Side-chain preferences of a nanobody against a family 25 glycoside hydrolase

The site on this glycoside hydrolase family 25 protein from Bacillales mixes hydrophobic side chains with exposed loop backbone and charges of both signs. A binder has to cover the nonpolar surface without leaving buried polar groups short of partners. All structures and binding outcomes described here come from computation rather than experiment.

Target sequence: MQSRSESDVKGIDVSHWEGKIDWEKVKLEGFQFAYVKASESTSTKDPNFSRNVNGAKAAGLLVGAYHFARPDKNKASDEAEHFVSFLTQYPTDLLPVLDLEEPEDPKKISVTALVQWVQSFINVVKGKTGRDVMLYTGS

Starting nanobody (VHH) sequence: QVQLVESGGGLVQAGDSLRLSCAASGRTDTIVKMGWFRQAPGKERERVASIINSTGKTDYADSVKGRFTISRDNAKRTLYLQMNTLKPEDTAVYYCAALDEAARLYWGQGTQVTVSS

Predicted complex (target, then binder):
């Protein structure tokens, strides 16, 4: 027997673009979890990551981290290792997410290469943290 | 992948205590938060209490604070709700719920608690 889902565990996604967040208001509006941007590419850090993780946890939300992929620019392993450094430093309860949206230059990477890139990323994160990765593609 | 079964409901008098149990089976290693909800006839289901597995942090509805205690026995994969100083307004079907690491929600079948005056 499969689980039954009622309406609705609400979540939000946040990064530095949201600025300072009133986490008490987010909780009062019924949100139960937050996905917080950790990293992008090989070296980009979201400057609000620590504040957003700590703020969401203090308000009683479950937290997950996400990484914004640049598969047209970098090796999967380099991006995965960058993301893993955040996952190990800031443990979270929800599965890590790979945010794979439209690449800056879609002609630089074939569909086959993109699939291999994603699999390589997931394998590195799994190998280093033991955690599966959820894929987010936007639409 | 996760099954939840509640037990321990029944008919009691106002002022009595009752302990509900929720046995979890299946992929319980993926569960990150558990809780109790209740629904009285003609009313919406409401949150009663919750516990985050990683920290043990608990949260309670105002109507039950100081009277109800949520707890977990990891070895038995069992969630408990100790309900003290029961009131007629606590009469409801009580549901166990679990949230996994992918934010998927699982429910038990419910157990009836009836508190007579």
């Amino acid at each position: 027997m499969q689980s039954r889902s009622e309406s609705d565990v609400k979540g939000i996604d946040v990064s530095h673009w949201e600025g300072k967040i009133d986490w008490e208001k987010v909780k009062l509006e019924g949100f139960q979890f937050a996905y917080v941007k950790a990293s992008e590419s090989t070296s980009t850090k979201d400057p609000n990551f620590s504040r957003n993780v700590n703020g969401a946890k203090a308000a009683g939300l479950l937290v997950g981290a996400y990484h914004f992929a640049r598969p047209d620019k970098n090796k999967a392993s380099d991006e995965a290792e960058h993301f893993v450094s955040f996952l190990t430093q800031y443990p979270t309860d929800l599965l890590p997410v790979l945010d794979l949206e439209e690449p800056e230059d879609p002609k630089k990477i074939s569909v086959t290469a993109l699939v291999q890139w994603v699999q390589s990323f997931i394998n590195v994160v799994k190998g280093k943290t033991g955690r599966d990765v959820m894929l987010y593609t936007g639409s | 992948q996760v099954q939840l079964v509640e037990s321990g409901g029944g008919l009691v008098q106002a002022g009595d205590s009752l302990r509900l149990s929720c046995a979890a089976s299946g992929r319980t290693d993926t569960i990150v938060k558990m809780g109790w909800f209740r629904q009285a006839p003609g009313k919406e289901r409401e949150r009663v209490a919750s516990i985050i597995n990683s920290t043990g942090k608990t949260d309670y509805a105002d109507s039950v604070k100081g009277r109800f205690t949520i707890s977990r026995d990891n070895a038995k994969r069992t969630l408990y709700l100790q309900m003290n100083t029961l009131k007629p307004e606590d009469t409801a079907v009580y549901y166990c719920a679990a949230l996994d690491e992918a934010a998927r929600l699982y429910w038990g079948q419910g157990t009836q608690v009836t508190v007579s005056s």

Residues are numbered sequentially along each chain, not by an antibody scheme. At the start, binder Val32, Lys33 and Leu99 gather around target Leu62, while binder Ser54 and Glu101 hydrogen-bond to target Asp93 and Leu95, respectively. Each design makes one binder substitution in the best design so far and is compared with it. Only improvements are carried forward.

1. V32H, in CDR1, gives a large predicted loss. Valine rests against target Leu62 and Asp93, whereas with histidine the model cannot place the binder reliably. The larger, more polar ring may not fit the space there.

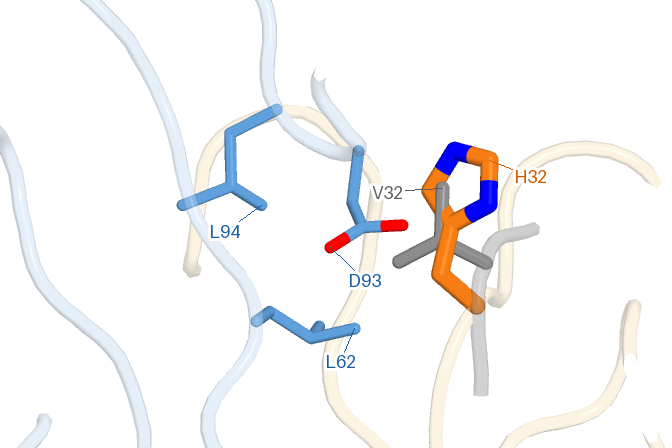
Binder substitution V32H, with the old side chain in gray, the new one in orange and target Leu62, Asp93 and Leu94 in blue. Only one of the repeated predictions is pictured each time, with dashes for its possible hydrogen bonds; a bond that most other predictions lack is treated as absent in the text.

2. L105H, in CDR3, is predicted to weaken binding. Leucine makes a hydrophobic contact with target Val9, and the histidine design has no dependable binding geometry. A rigid, polar and mostly uncharged ring seems a poor replacement.

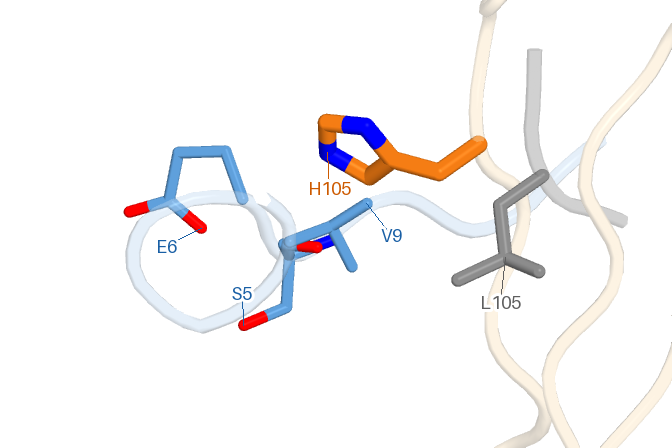
L105H beside target Ser5, Glu6 and Val9.

3. Y106D, in CDR3, leaves predicted binding about the same. Tyrosine lies against target Ser3; aspartate finds no lasting partner, and the binder shifts. The tyrosine contact therefore appears dispensable, but without a gain Tyr106 stays.

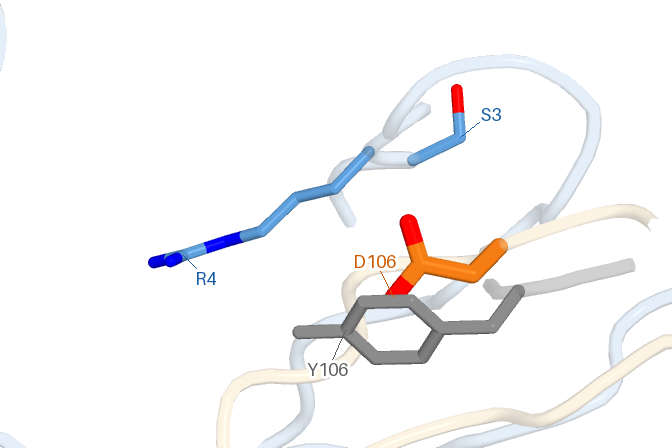
Y106D with target Ser3 and Arg4.

4. K57Y, in CDR2, brings a large predicted gain. The binder's lysine only grazes the target's own Lys57 and Ala58, whereas tyrosine lies over target Ala59 and Gly60 and hydrogen-bonds to the Ala59 backbone. Elsewhere, binder Lys33 gains a hydrogen bond to target Gln32, binder Ile52 meets target Gly60, and binder Asp59 forms a salt bridge with target Lys27. Small residues leave backbone accessible, which probably suits a flat ring bearing a hydroxyl. K57Y is carried forward.

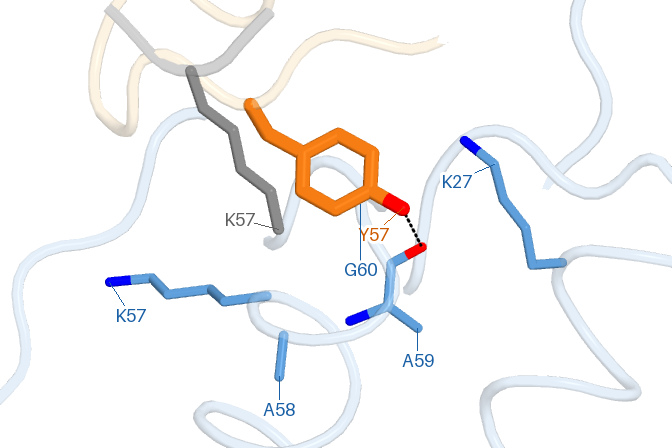
K57Y near target Lys27, Lys57, Ala58, Ala59 and Gly60.

5. With S54R, in CDR2, the design is far less likely to bind, by the model. Serine's hydrogen bond to target Asp93 becomes a salt bridge, but arginine also approaches the positive target Lys57, and binder Glu101 loses its salt bridge with target Arg131. Repulsion and the lost pairing plausibly outweigh the new one.

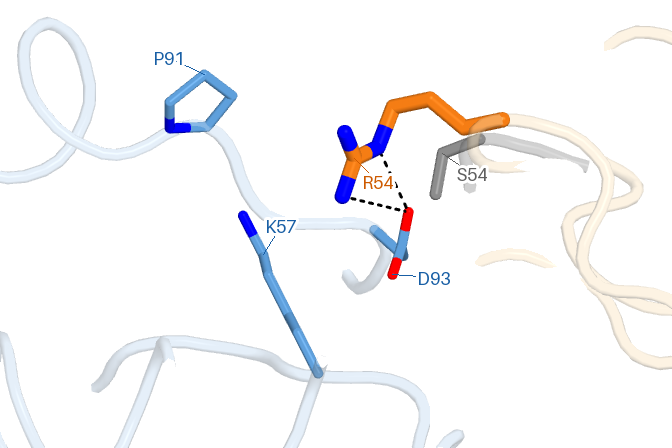
S54R with target Lys57, Pro91 and Asp93.

6. Y57N produces a predicted loss. Asparagine keeps neither tyrosine's hydrogen bond nor its cover of target Ala59 and Gly60, and binder Ile52 loses its contact with that glycine. A short polar side chain apparently lacks the necessary reach and surface.

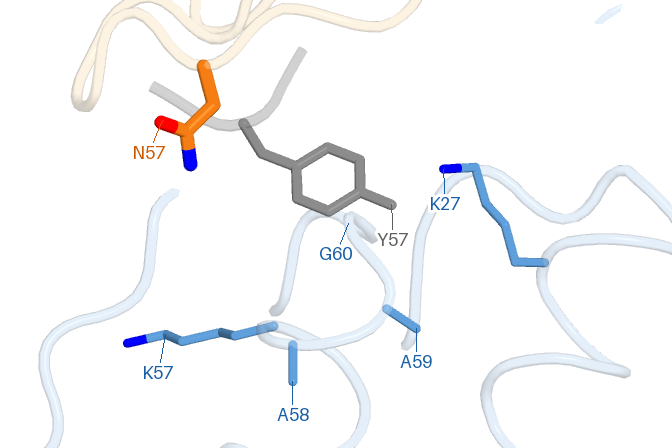
Y57N beside target Lys27 and Lys57 through Gly60.

7. The CDR2 substitution I52T is predicted to weaken binding. Isoleucine fits against target Gly60 and Leu62, which the smaller, polar threonine hardly reaches. Reduced hydrophobic contact is the likely cost.

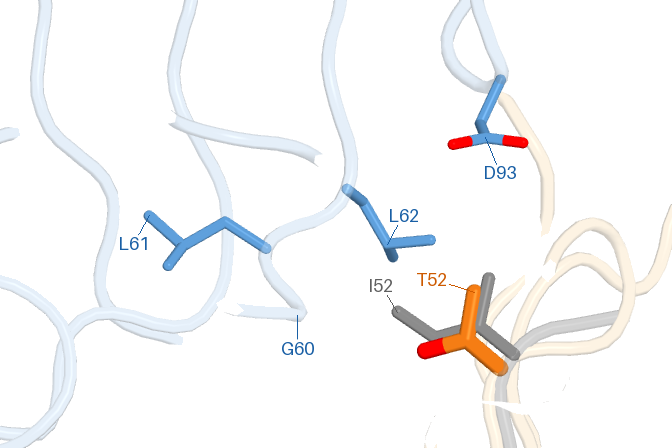
I52T with target Gly60, Leu61, Leu62 and Asp93.

8. A large predicted loss follows K33V, in CDR1. Although close to the like charge of target Lys27, the binder's lysine hydrogen-bonds to target Gln32 and leans on Leu62. With valine, no reliable complex emerges, suggesting that lysine's length and polar tip are worth more than relief from repulsion.

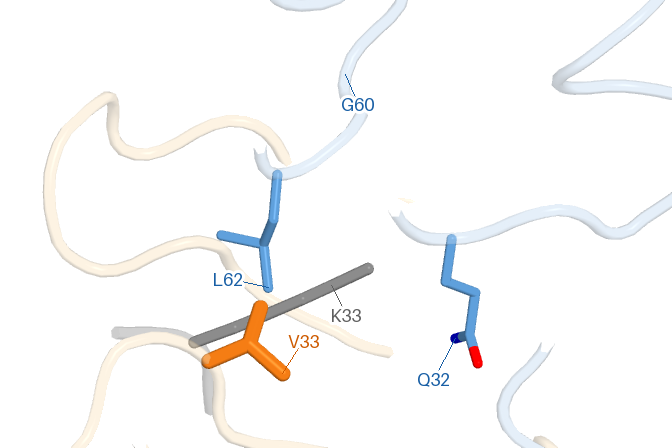
K33V near target Gln32, Gly60 and Leu62.

9. L105R is predicted to strengthen binding greatly. Arginine contacts target Val9 just as leucine does, so the contacts do not explain the gain. Attraction to the nearby acidic target residues Glu6 and Asp8 is possible, though no salt bridge appears. L105R joins K57Y in the best design so far.

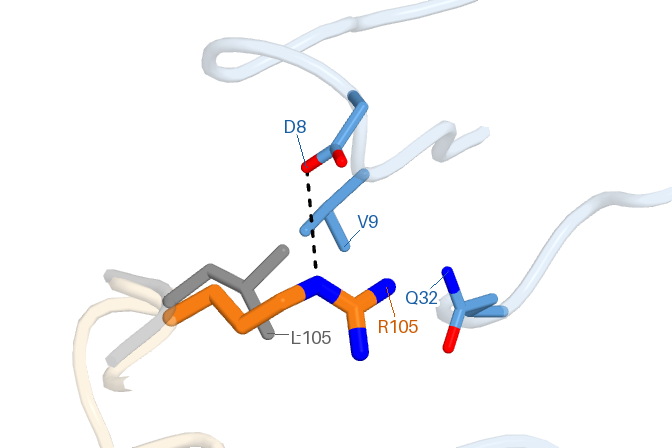
L105R with target Asp8, Val9 and Gln32.

10. K33F makes binding less likely, by the model. Phenylalanine touches target Gln32 and Leu62 but cannot supply lysine's hydrogen bond. The binder shifts: its Phe37 meets target Val9, its Leu99 meets target Phe33, and its Arg105 hydrogen-bonds to the Val9 backbone, while its Tyr57 stops packing against target Ala59. The added contacts apparently fail to repay those lost.

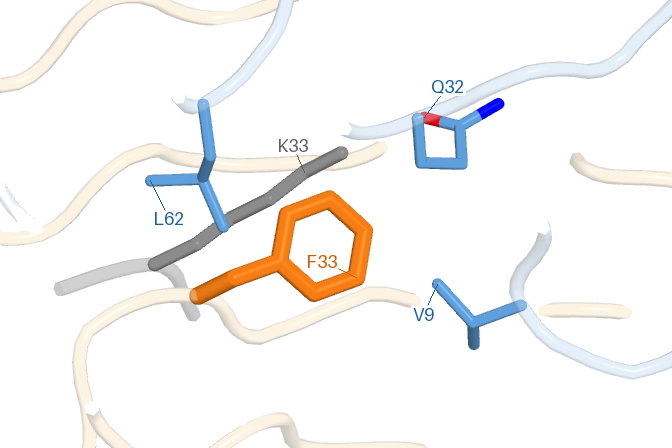
K33F beside target Val9, Gln32 and Leu62.

11. A103V, in CDR3, yields a predicted gain. Alanine reaches only target Phe33, while valine also engages target Val9 and Leu94, probably filling this hydrophobic patch better. Binder Arg105 gives up its contact with Val9. A103V is kept alongside K57Y/L105R.

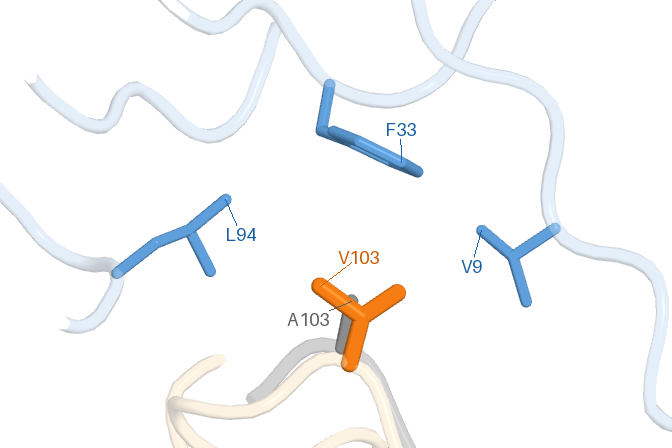
A103V with target Val9, Phe33 and Leu94.

12. R105V is predicted to weaken binding. Arginine now lies against target Glu6, whereas valine merely brushes target Ser5 and Val9. Losing both length and positive charge beside an acidic loop may account for the difference.

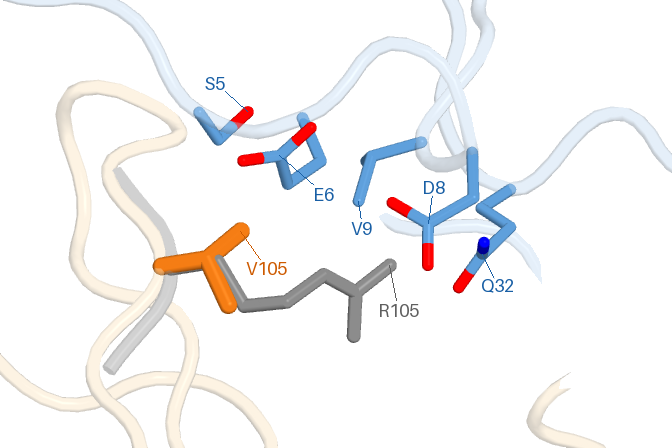
R105V near target Ser5, Glu6, Asp8, Val9 and Gln32.

13. For V103F, the result is a predicted loss. Phenylalanine retains target Phe33 and Leu94 and adds Glu6, Tyr35 and Met134, but loses Val9. Binder Lys33 also ceases to sit near the like charge of target Lys27. These contacts offer no clear explanation; the ring may be too bulky to sit well.

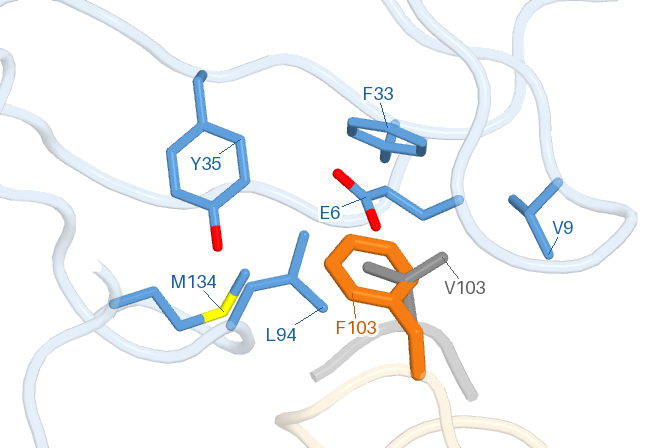
V103F with target Glu6, Val9, Phe33, Tyr35, Leu94 and Met134.

14. D100V, in CDR3, makes the design far less likely to bind, by the model. Aspartate only skims target Leu94, yet the valine design has no well-defined placement. Direct contacts do not account for this, and the aspartate may instead support the shape of CDR3.

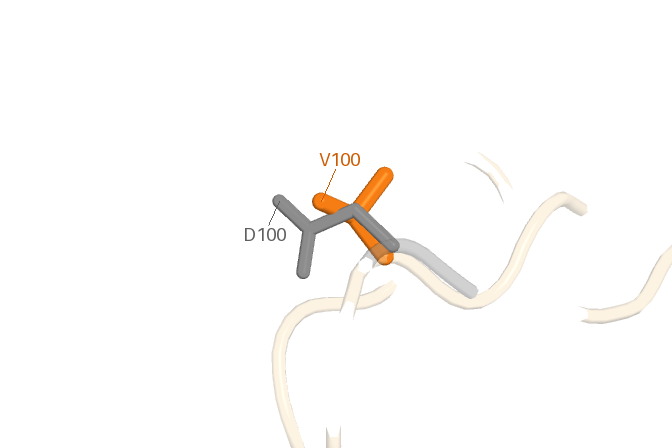
D100V laid onto the earlier design's pose, with no target residue close enough to draw.

15. Predicted binding is essentially unchanged by R105K. Arginine's contact with target Glu6 gives way to glancing contacts with target Ser7 and Val9. Together with the leucine, histidine and valine designs, this suggests that a long, positive side chain matters more than any particular contact. Arg105 is retained.

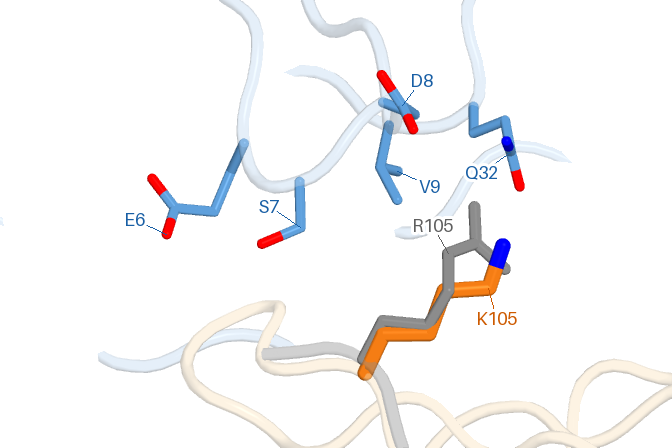
R105K beside target Glu6, Ser7, Asp8, Val9 and Gln32.

16. V32A is about neutral for predicted binding. Alanine keeps valine's contact with target Leu62 and drops the one with Asp93. Given the histidine result, the position seems to tolerate shrinking better than added polar bulk. Val32 stays.

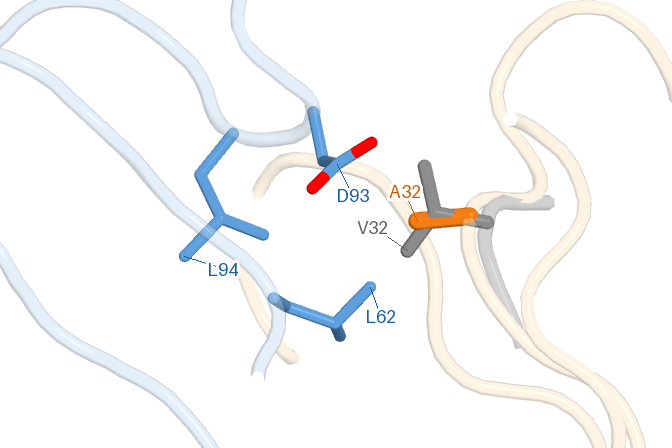
V32A with target Leu62, Asp93 and Leu94.

17. Y57G gives a predicted loss. Removing the side chain removes the hydrogen bond to target Ala59 and the packing over Ala59 and Gly60, and binder Ile52 loses touch with target Leu61. As with asparagine, the result suggests that tyrosine also helps seat the rest of CDR2.

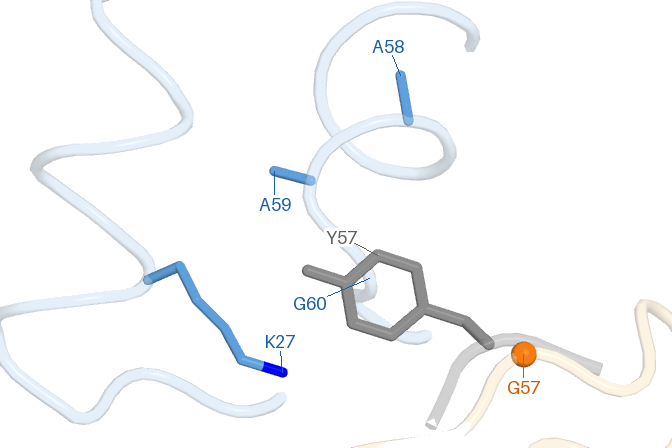
Y57G near target Lys27, Ala58, Ala59 and Gly60.

The best design overall is K57Y/A103V/L105R. It has a confidently modelled interface and is predicted to be far more likely to bind than the starting nanobody.

Final sequence: QVQLVESGGGLVQAGDSLRLSCAASGRTDTIVKMGWFRQAPGKERERVASIINSTGYTDYADSVKGRFTISRDNAKRTLYLQMNTLKPEDTAVYYCAALDEAVRRYWGQGTQVTVSS

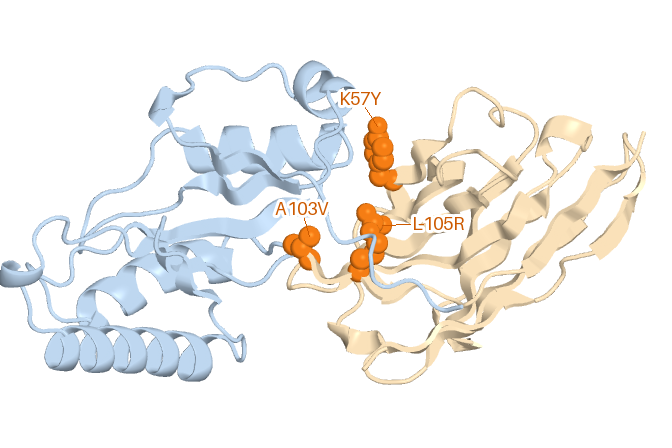
The final complex, with the target in pale blue, the binder in pale orange and the K57Y/A103V/L105R side chains as orange spheres.

The predictions favor a binder that covers the target's hydrophobic surface with moderately sized side chains. Binder Ile52 and a small residue at 32, valine or alanine, meet target Leu62. Binder Leu99 meets target Val9, and binder Val103 suits the target patch of Val9, Phe33 and Leu94 better than alanine or phenylalanine does.

Around these contacts, the predictions favor binder Tyr57 over target Ala59 and Gly60, and arginine or lysine at binder position 105 near the target's acidic N-terminal loop. Binder Lys33 and Ser54 supply hydrogen bonds to target Gln32 and Asp93. Binder Asp59 pairs with target Lys27, and binder Glu101 with target Arg131 and the Leu95 backbone, although neither acid is tested by substitution. Binder Asp100 appears worth keeping despite its scant contact.

The changes to avoid in the binder, by the model, are histidine at 32 or 105, arginine at 54, threonine at 52, short side chains at 57, and hydrophobic replacements for Lys33, Asp100 or Arg105.